# An antibody meets a bacterial HMA domain, swap by swap

Our target is a bacterial HMA domain-containing protein: MTLLSVPDMSCGHCKASVTQALSALPGTATISVDLTTRQVEVAGTAAEETILAALNEIGFPAHVIAAK

Our starting binder is an antibody Fv: VH: QVQLVESGGNVVQPGRSLRLSCTASGFTFSDYHMHWVRQAPDKGLEWVAIIKRNKGVKFYADSVKGRFTISRDNSKDTLYLQMNSLRAEDTAVYYCAKEGYEPESGGTFEVWGQGTTVTVSS VL: DIQMTQSPSTLSASVGDRVTITCRASQSVYINLAWYQQKPGKAPKLLIYKASSLQSGVPSRFSGSGSGTEFTLTISGLQPDDFATYYCQQIEGPITFGQGTKVEIK

Structure prediction before any mutation:
Amino acid sequence: MTLLSVPDMSCGHCKASVTQALSALPGTATISVDLTTRQVEVAGTAAEETILAALNEIGFPAHVIAAK
Amino acid sequence: QVQLVESGGNVVQPGRSLRLSCTASGFTFSDYHMHWVRQAPDKGLEWVAIIKRNKGVKFYADSVKGRFTISRDNSKDTLYLQMNSLRAEDTAVYYCAKEGYEPESGGTFEVWGQGTTVTVSS
Amino acid sequence: DIQMTQSPSTLSASVGDRVTITCRASQSVYINLAWYQQKPGKAPKLLIYKASSLQSGVPSRFSGSGSGTEFTLTISGLQPDDFATYYCQQIEGPITFGQGTKVEIK
């Protein structure tokens, strides 16, 4: 489980775009988006580096807050 | 002093096109997400479009999707709205708006221009 | 889309009054709600963001409260400058505004 800060995720359309990009990654399970905190929680086996690269590619650069 | 100045509003016939501009000053334009918001006569506010600061990511209201294009030129500190296939219901004052920034006011419209008037009429 | 409904549509009040405007969302927007003031012929002005945070330069007689689906803007000690139309805005979904509440003299 990886918790990410995604500061540019400021609207409901942003949630959909982020969710779609992460769902396309091999090994992602549950994706939970919180617009109040601008945070995304990703469950599954996808590597942190892969998650960060996917978000950066679609214009939503992120950083890891916590990983379990 | 942060300032947004819209231009390009006009009276046009239905089916025609119009391009709005918004010149920004007093802040680093490329650091902020920018919006268009409109207000029809005697009506409330309607969000139209956003262009994100990153990679030109754009979103539109359903009412304008496919007809309007938002764009920006960061070298000129200028936001644009290309409006095609104009309809009578597009008649409004069009405002340029600067989104707030971190940590907490993002998603809200911190600064607005004075607006430019578009009238679509036979 | 998340619909925002304001009440009342029009409110008559006197200088010095305490006025309350309500905004109701069709589904939870958590605290992702802002309030704007608009005077005739002018652009809107941001008053409150994140339901209760006062924007810089806004007088402290303005306050916001609420979360989820129900929010209020309160003006304590109404001043002549406060006669205007007020809009709420949510950002949890595709951005939508309330229809406005006009605050009038008397």

Numbering runs sequentially along each chain. I call the antibody's residues heavy or light, and all others belong to the target. Every binding verdict you hear is a prediction drawn from a modelled interface, so neither structures nor outcomes are measured.

Let's walk around the site. The heavy chain meets the target's loop residues D8 and S10, the G59 to P61 loop, and R38 on a strand. The light chain reaches T36, in another loop. The chains share the helix carrying G12, H13, C14, K15 and S17.

## The light-chain loops and the D8 region

We begin with light Y30V and I31F in CDR-L1, plus light I91D in CDR-L3. Built from the starting design, this mutant is predicted to be the weaker binder. Light D91 hydrogen-bonds to the backbone of G12, which isoleucine only grazed. But the CDR-L1 swaps let go of T36, and heavy H33 loses D8, so the losses may outweigh the local gain. The start remains the current lead.

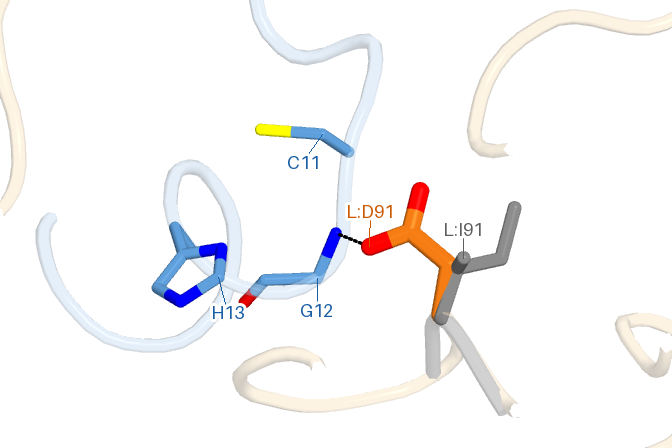
Light I91D near target C11, G12 and H13, with the old binder laid onto the new pose; close-ups show old side chains gray, new ones orange and target residues blue. Here and below, any dashes link polar atoms that lie close in one sampled model; the text follows the consensus of the predictions, so the two can differ.

Next, heavy H33Y with K55N shows reduced predicted binding. In CDR-H1, tyrosine bonds to the backbone of D8, where histidine bonded to its side chain. In CDR-H2, asparagine gives up lysine's contact with G59. Heavy K52 also shifts away from S10 and C14, and either swap could be responsible.

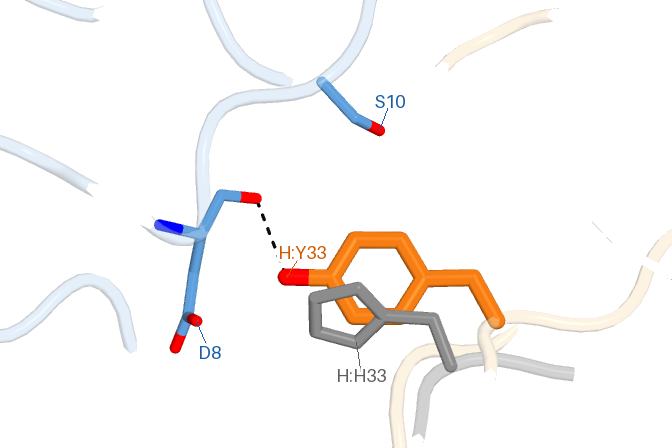
Heavy H33Y beside target D8 and S10.

The binder with heavy R53K and light G93D is predicted to underperform the current lead badly. The arginine formed a salt bridge with D8, and the glycine brushed G12. The mutant cannot be placed reliably, so we have no new contacts to explain the drop.

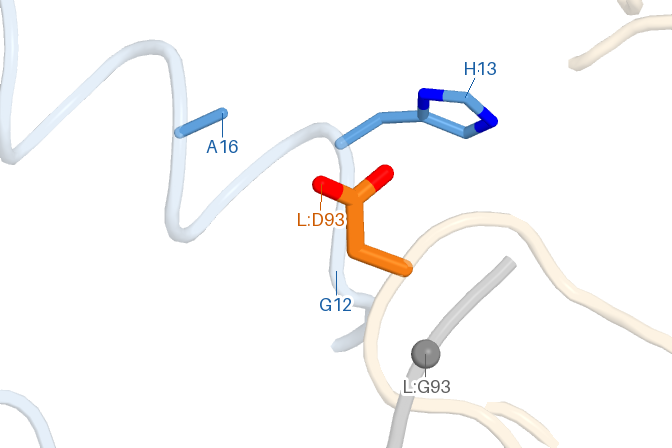
Light G93D beside target G12, H13 and A16.

Light G93F alone makes modelled binding far worse. Again the pose is uncertain. Since glycine sat beside G12, I suspect CDR-L3 needs its small size or backbone freedom here.

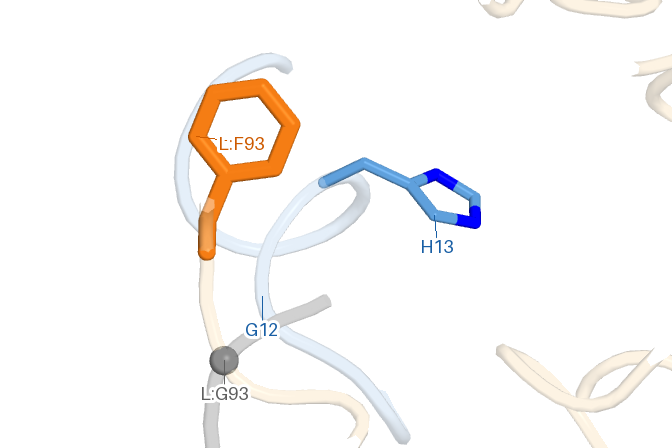
Light G93F beside target G12 and H13.

## Around R38 and H13

Now we build heavy E102Y with light P94S, and this mutant is the stronger predicted binder. In CDR-H3, tyrosine gives up glutamate's salt bridge with R38, lies against P7 and R38, and bonds to the backbone of T37. In CDR-L3, serine keeps proline's contact with H13 and adds a hydrogen bond. Either could help, and both go forward in the current lead.

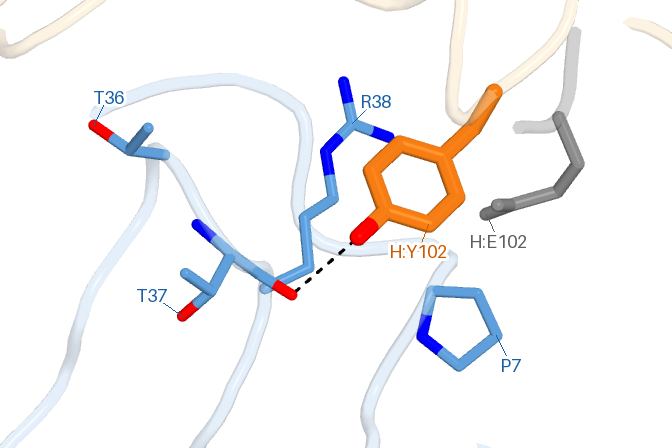
Heavy E102Y among target P7, T36, T37 and R38.

Heavy H33N and K55Y with light S94Q show sharply reduced computed binding. Each position surrenders something: heavy N33 loses D8, heavy Y55 loses G59, and light Q94 touches H13 without serine's hydrogen bond. Heavy E99 also releases S10, so the damage looks distributed.

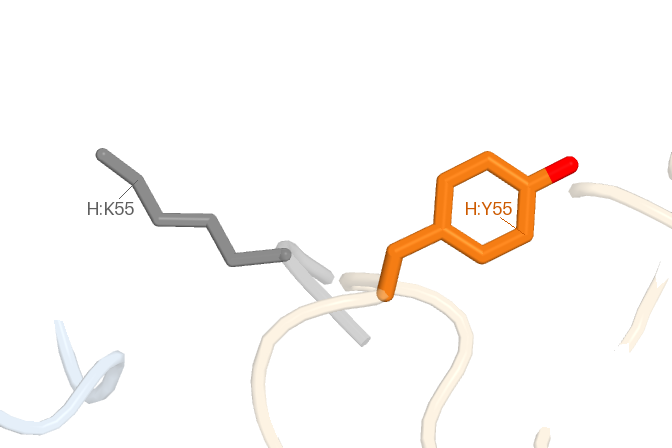
Heavy K55Y, with the old binder laid onto the new pose and no target residue near enough to draw.

## Along CDR-H2

The binder with heavy V57I falls short of the current lead in the prediction. The larger side chain moves from F60 to G59. Heavy K55 gains a bond to the backbone of N56, but heavy N54 loses one to D8. Perhaps even one extra carbon nudges the loop.

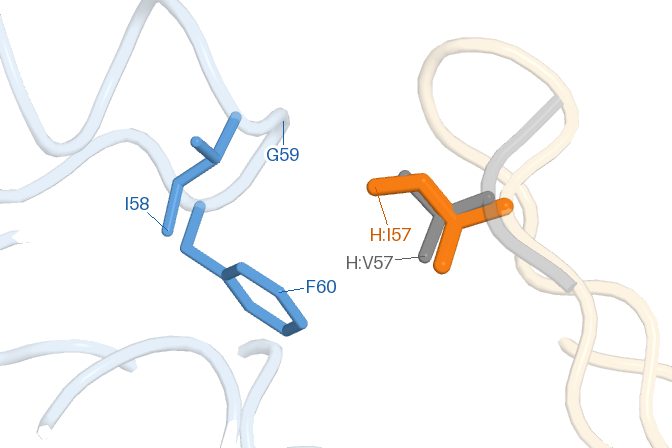
Heavy V57I beside target I58, G59 and F60.

Heavy F59Y makes essentially no difference to predicted binding. The ring stays against H13 and C14, trading its packing with S17 and F60 for a hydrogen bond to S17. That looks like an even exchange, and the current lead stands.

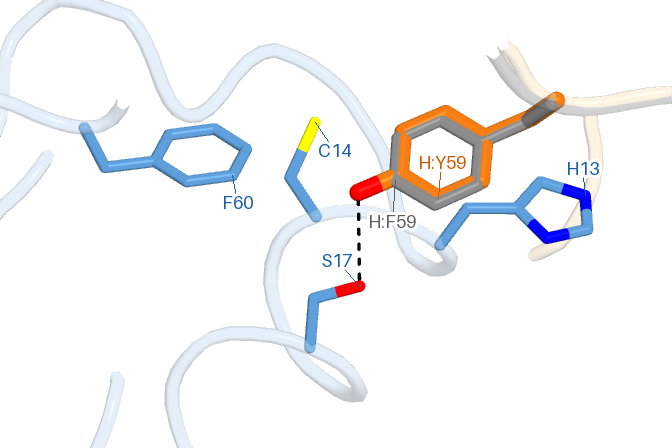
Heavy F59Y among target H13, C14, S17 and F60.

Build heavy R53M from the current lead, and you get a far weaker predicted binder. Methionine is long but uncharged, so the salt bridge with D8 dwindles to a glancing contact. Heavy N54 also stops packing against G59. This single swap is our best evidence that the charge pair matters.

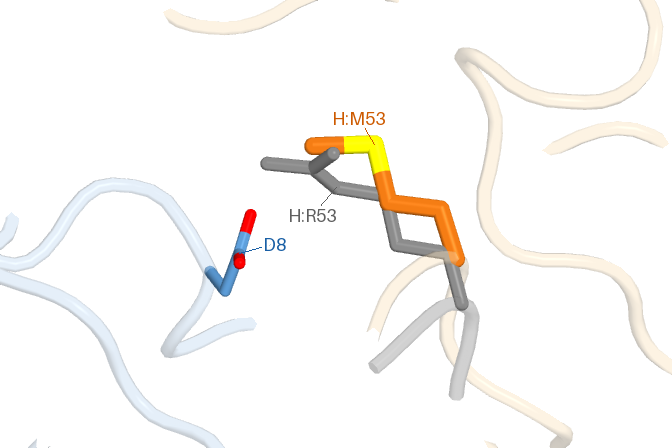
Heavy R53M facing target D8.

Heavy N54H and F59Y with light Y30N show improved modelled binding. Heavy H54 keeps the bond to D8 and the packing against G59 and P61, though it drops asparagine's bond to the G59 backbone. Heavy Y59 again bonds to S17, and light N30 bonds to T36, which tyrosine only skimmed. Heavy F59Y was neutral alone, which points to the other swaps or the combination. All three join the current lead.

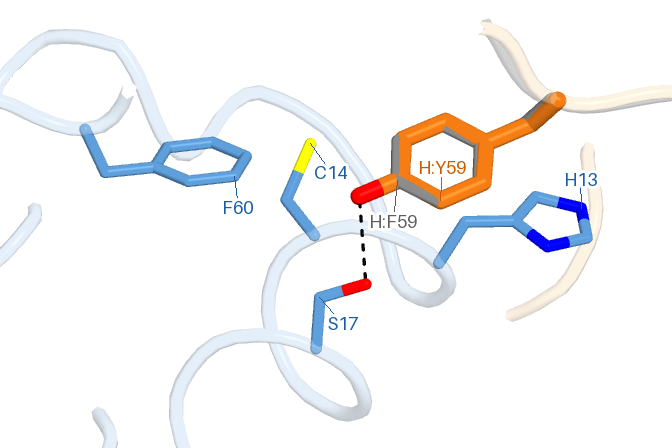
Heavy F59Y in the triple mutant, with target H13, C14, S17 and F60.

## The light chain at T36 and the helix

The binder with light N30Y, I31T and N32L is predicted to match the current lead. The asparagines' hydrogen bonds to T36 disappear and isoleucine's packing fades, while light L32 settles against L35. Nonpolar contact may compensate, or this edge may contribute little. We keep none of these swaps.

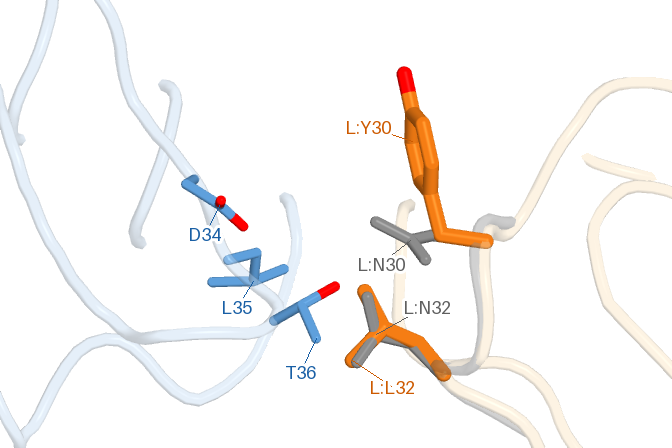
Light N32L and N30Y near target D34, L35 and T36.

Light N32Q with S94F leaves computed binding about the same. Glutamine preserves the bond to T36 and reaches L35. Phenylalanine covers G12 and H13 but cannot make serine's hydrogen bond. Neighbouring CDR-L3 backbone gains bonds to H13 and K15, with no net benefit, so the current lead stays.

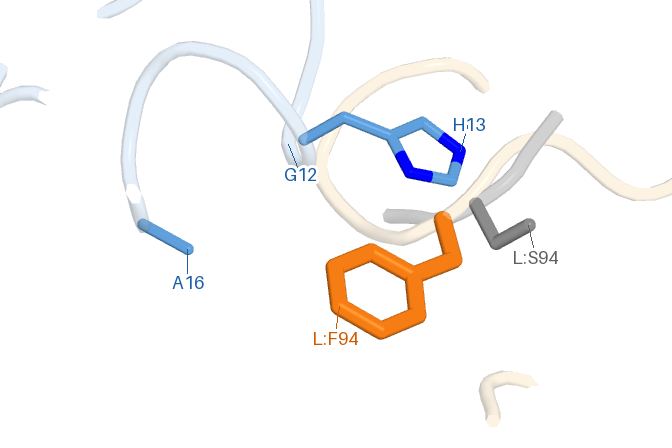
Light S94F beside target G12, H13 and A16.

## The C14 and F60 patch and its neighbours

Heavy K52L, built from the current lead, is the stronger predicted binder. Lysine bonded to S10 and the backbone of D8 while lying against C14 and F60. Leucine keeps just the packing, and heavy H33 picks up the D8 backbone. Plausibly, leucine covers this nonpolar patch without the cost of burying a charge. We carry it forward.

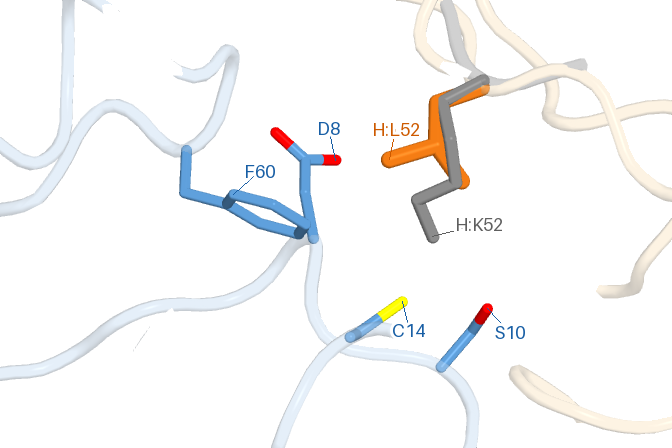
Heavy K52L among target D8, S10, C14 and F60.

Heavy L52N with light G93S shows greatly reduced predicted binding. Polar asparagine loses C14 and hardly reaches F60. Light G93 by now makes a backbone-to-backbone hydrogen bond with G12, and serine loses it. Either loss could be costly.

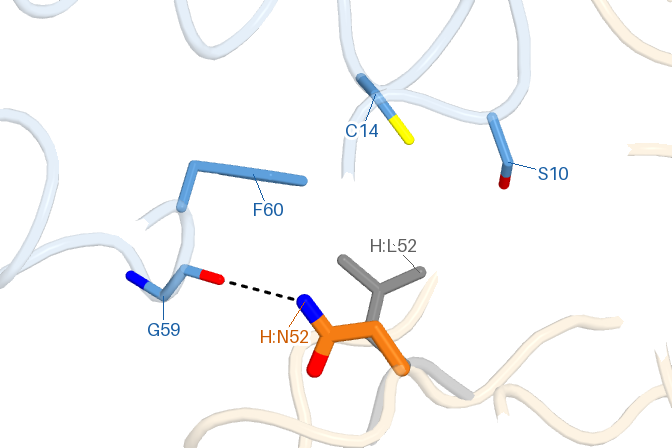
Heavy L52N near target S10, C14, G59 and F60.

The binder with heavy H54M and light I95W is expected to trail the current lead by a wide margin. Methionine retains G59 and P61 but loses histidine's bond to D8. Tryptophan extends isoleucine's C11 contact to S10. Meanwhile, heavy W47 leaves H13 and heavy L52 leaves C14. The bulky ring may pry the surfaces apart, though we cannot separate the swaps.

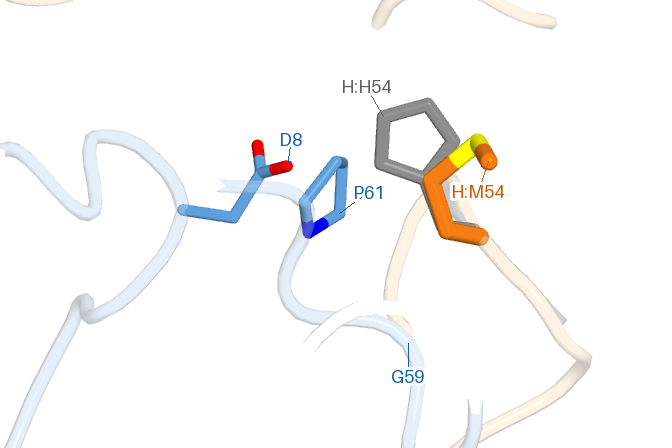
Heavy H54M beside target D8, G59 and P61.

## From R38 back to the helix

Heavy Y102W with light N32D and E92D leaves modelled binding roughly unchanged. Tryptophan still covers P7 and R38, and rests against T37 instead of bonding to it. Light D32 keeps the bond to T36, while the shorter light D92 loses the salt bridge with K15. That bridge seems dispensable in this combination, but the current lead stays.

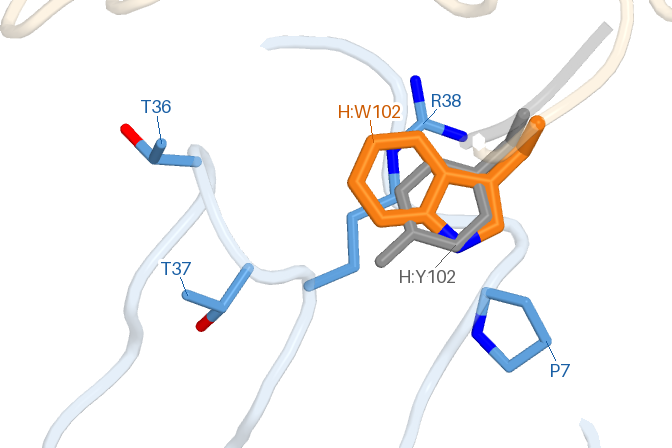
Heavy Y102W among target P7, T36, T37 and R38.

Combine heavy Y59I with light N30Y and G93A, and the mutant is the weaker predicted binder. Isoleucine holds H13 but loses the tyrosine's contacts with C14 and S17. Alanine loses glycine's backbone bond to G12, and light position 30 sheds an already faint touch on T36. The looser grip on the helix is a likely cause.

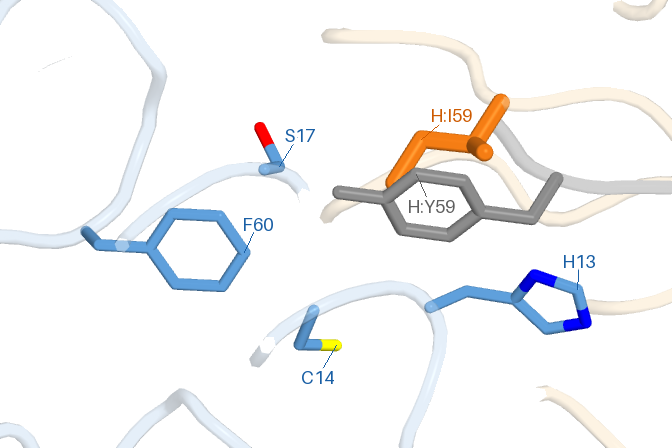
Heavy Y59I near target H13, C14, S17 and F60.

## The whole interface

The best design carries heavy K52L, N54H, F59Y and E102Y, with light Y30N and P94S. It is predicted to bind far better than the start, and its interface is modelled with confidence.

Here is its sequence: VH: QVQLVESGGNVVQPGRSLRLSCTASGFTFSDYHMHWVRQAPDKGLEWVAIILRHKGVKYYADSVKGRFTISRDNSKDTLYLQMNSLRAEDTAVYYCAKEGYYPESGGTFEVWGQGTTVTVSS VL: DIQMTQSPSTLSASVGDRVTITCRASQSVNINLAWYQQKPGKAPKLLIYKASSLQSGVPSRFSGSGSGTEFTLTISGLQPDDFATYYCQQIEGSITFGQGTKVEIK

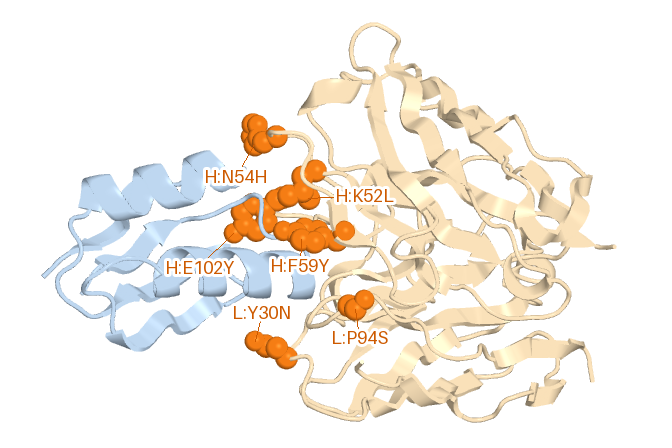
The final complex, with the target pale blue, the binder pale orange and side chains that differ from the start as orange spheres.

So what does this target want? Around D8, the predictions favor arginine at heavy 53 for the salt bridge, supported by hydrogen-bonding histidines at heavy 33 and 54. Against C14 and F60, they favor nonpolar leucine at heavy 52. The arginine and leucine have the backing of single swaps.

More tentatively, because the evidence comes largely from combined swaps, they favor aromatic rings at heavy 59, against the helix, and at heavy 102, across P7 and R38. Serine at light 94 suits H13, though phenylalanine is tolerated in one combination, and CDR-L1 accepts several chemistries near T36.

The predictions argue against neutralizing heavy 53 or enlarging heavy V57 to isoleucine. They also favor keeping glycine at light 93, beside G12, since every mutant that puts a side chain there fares worse.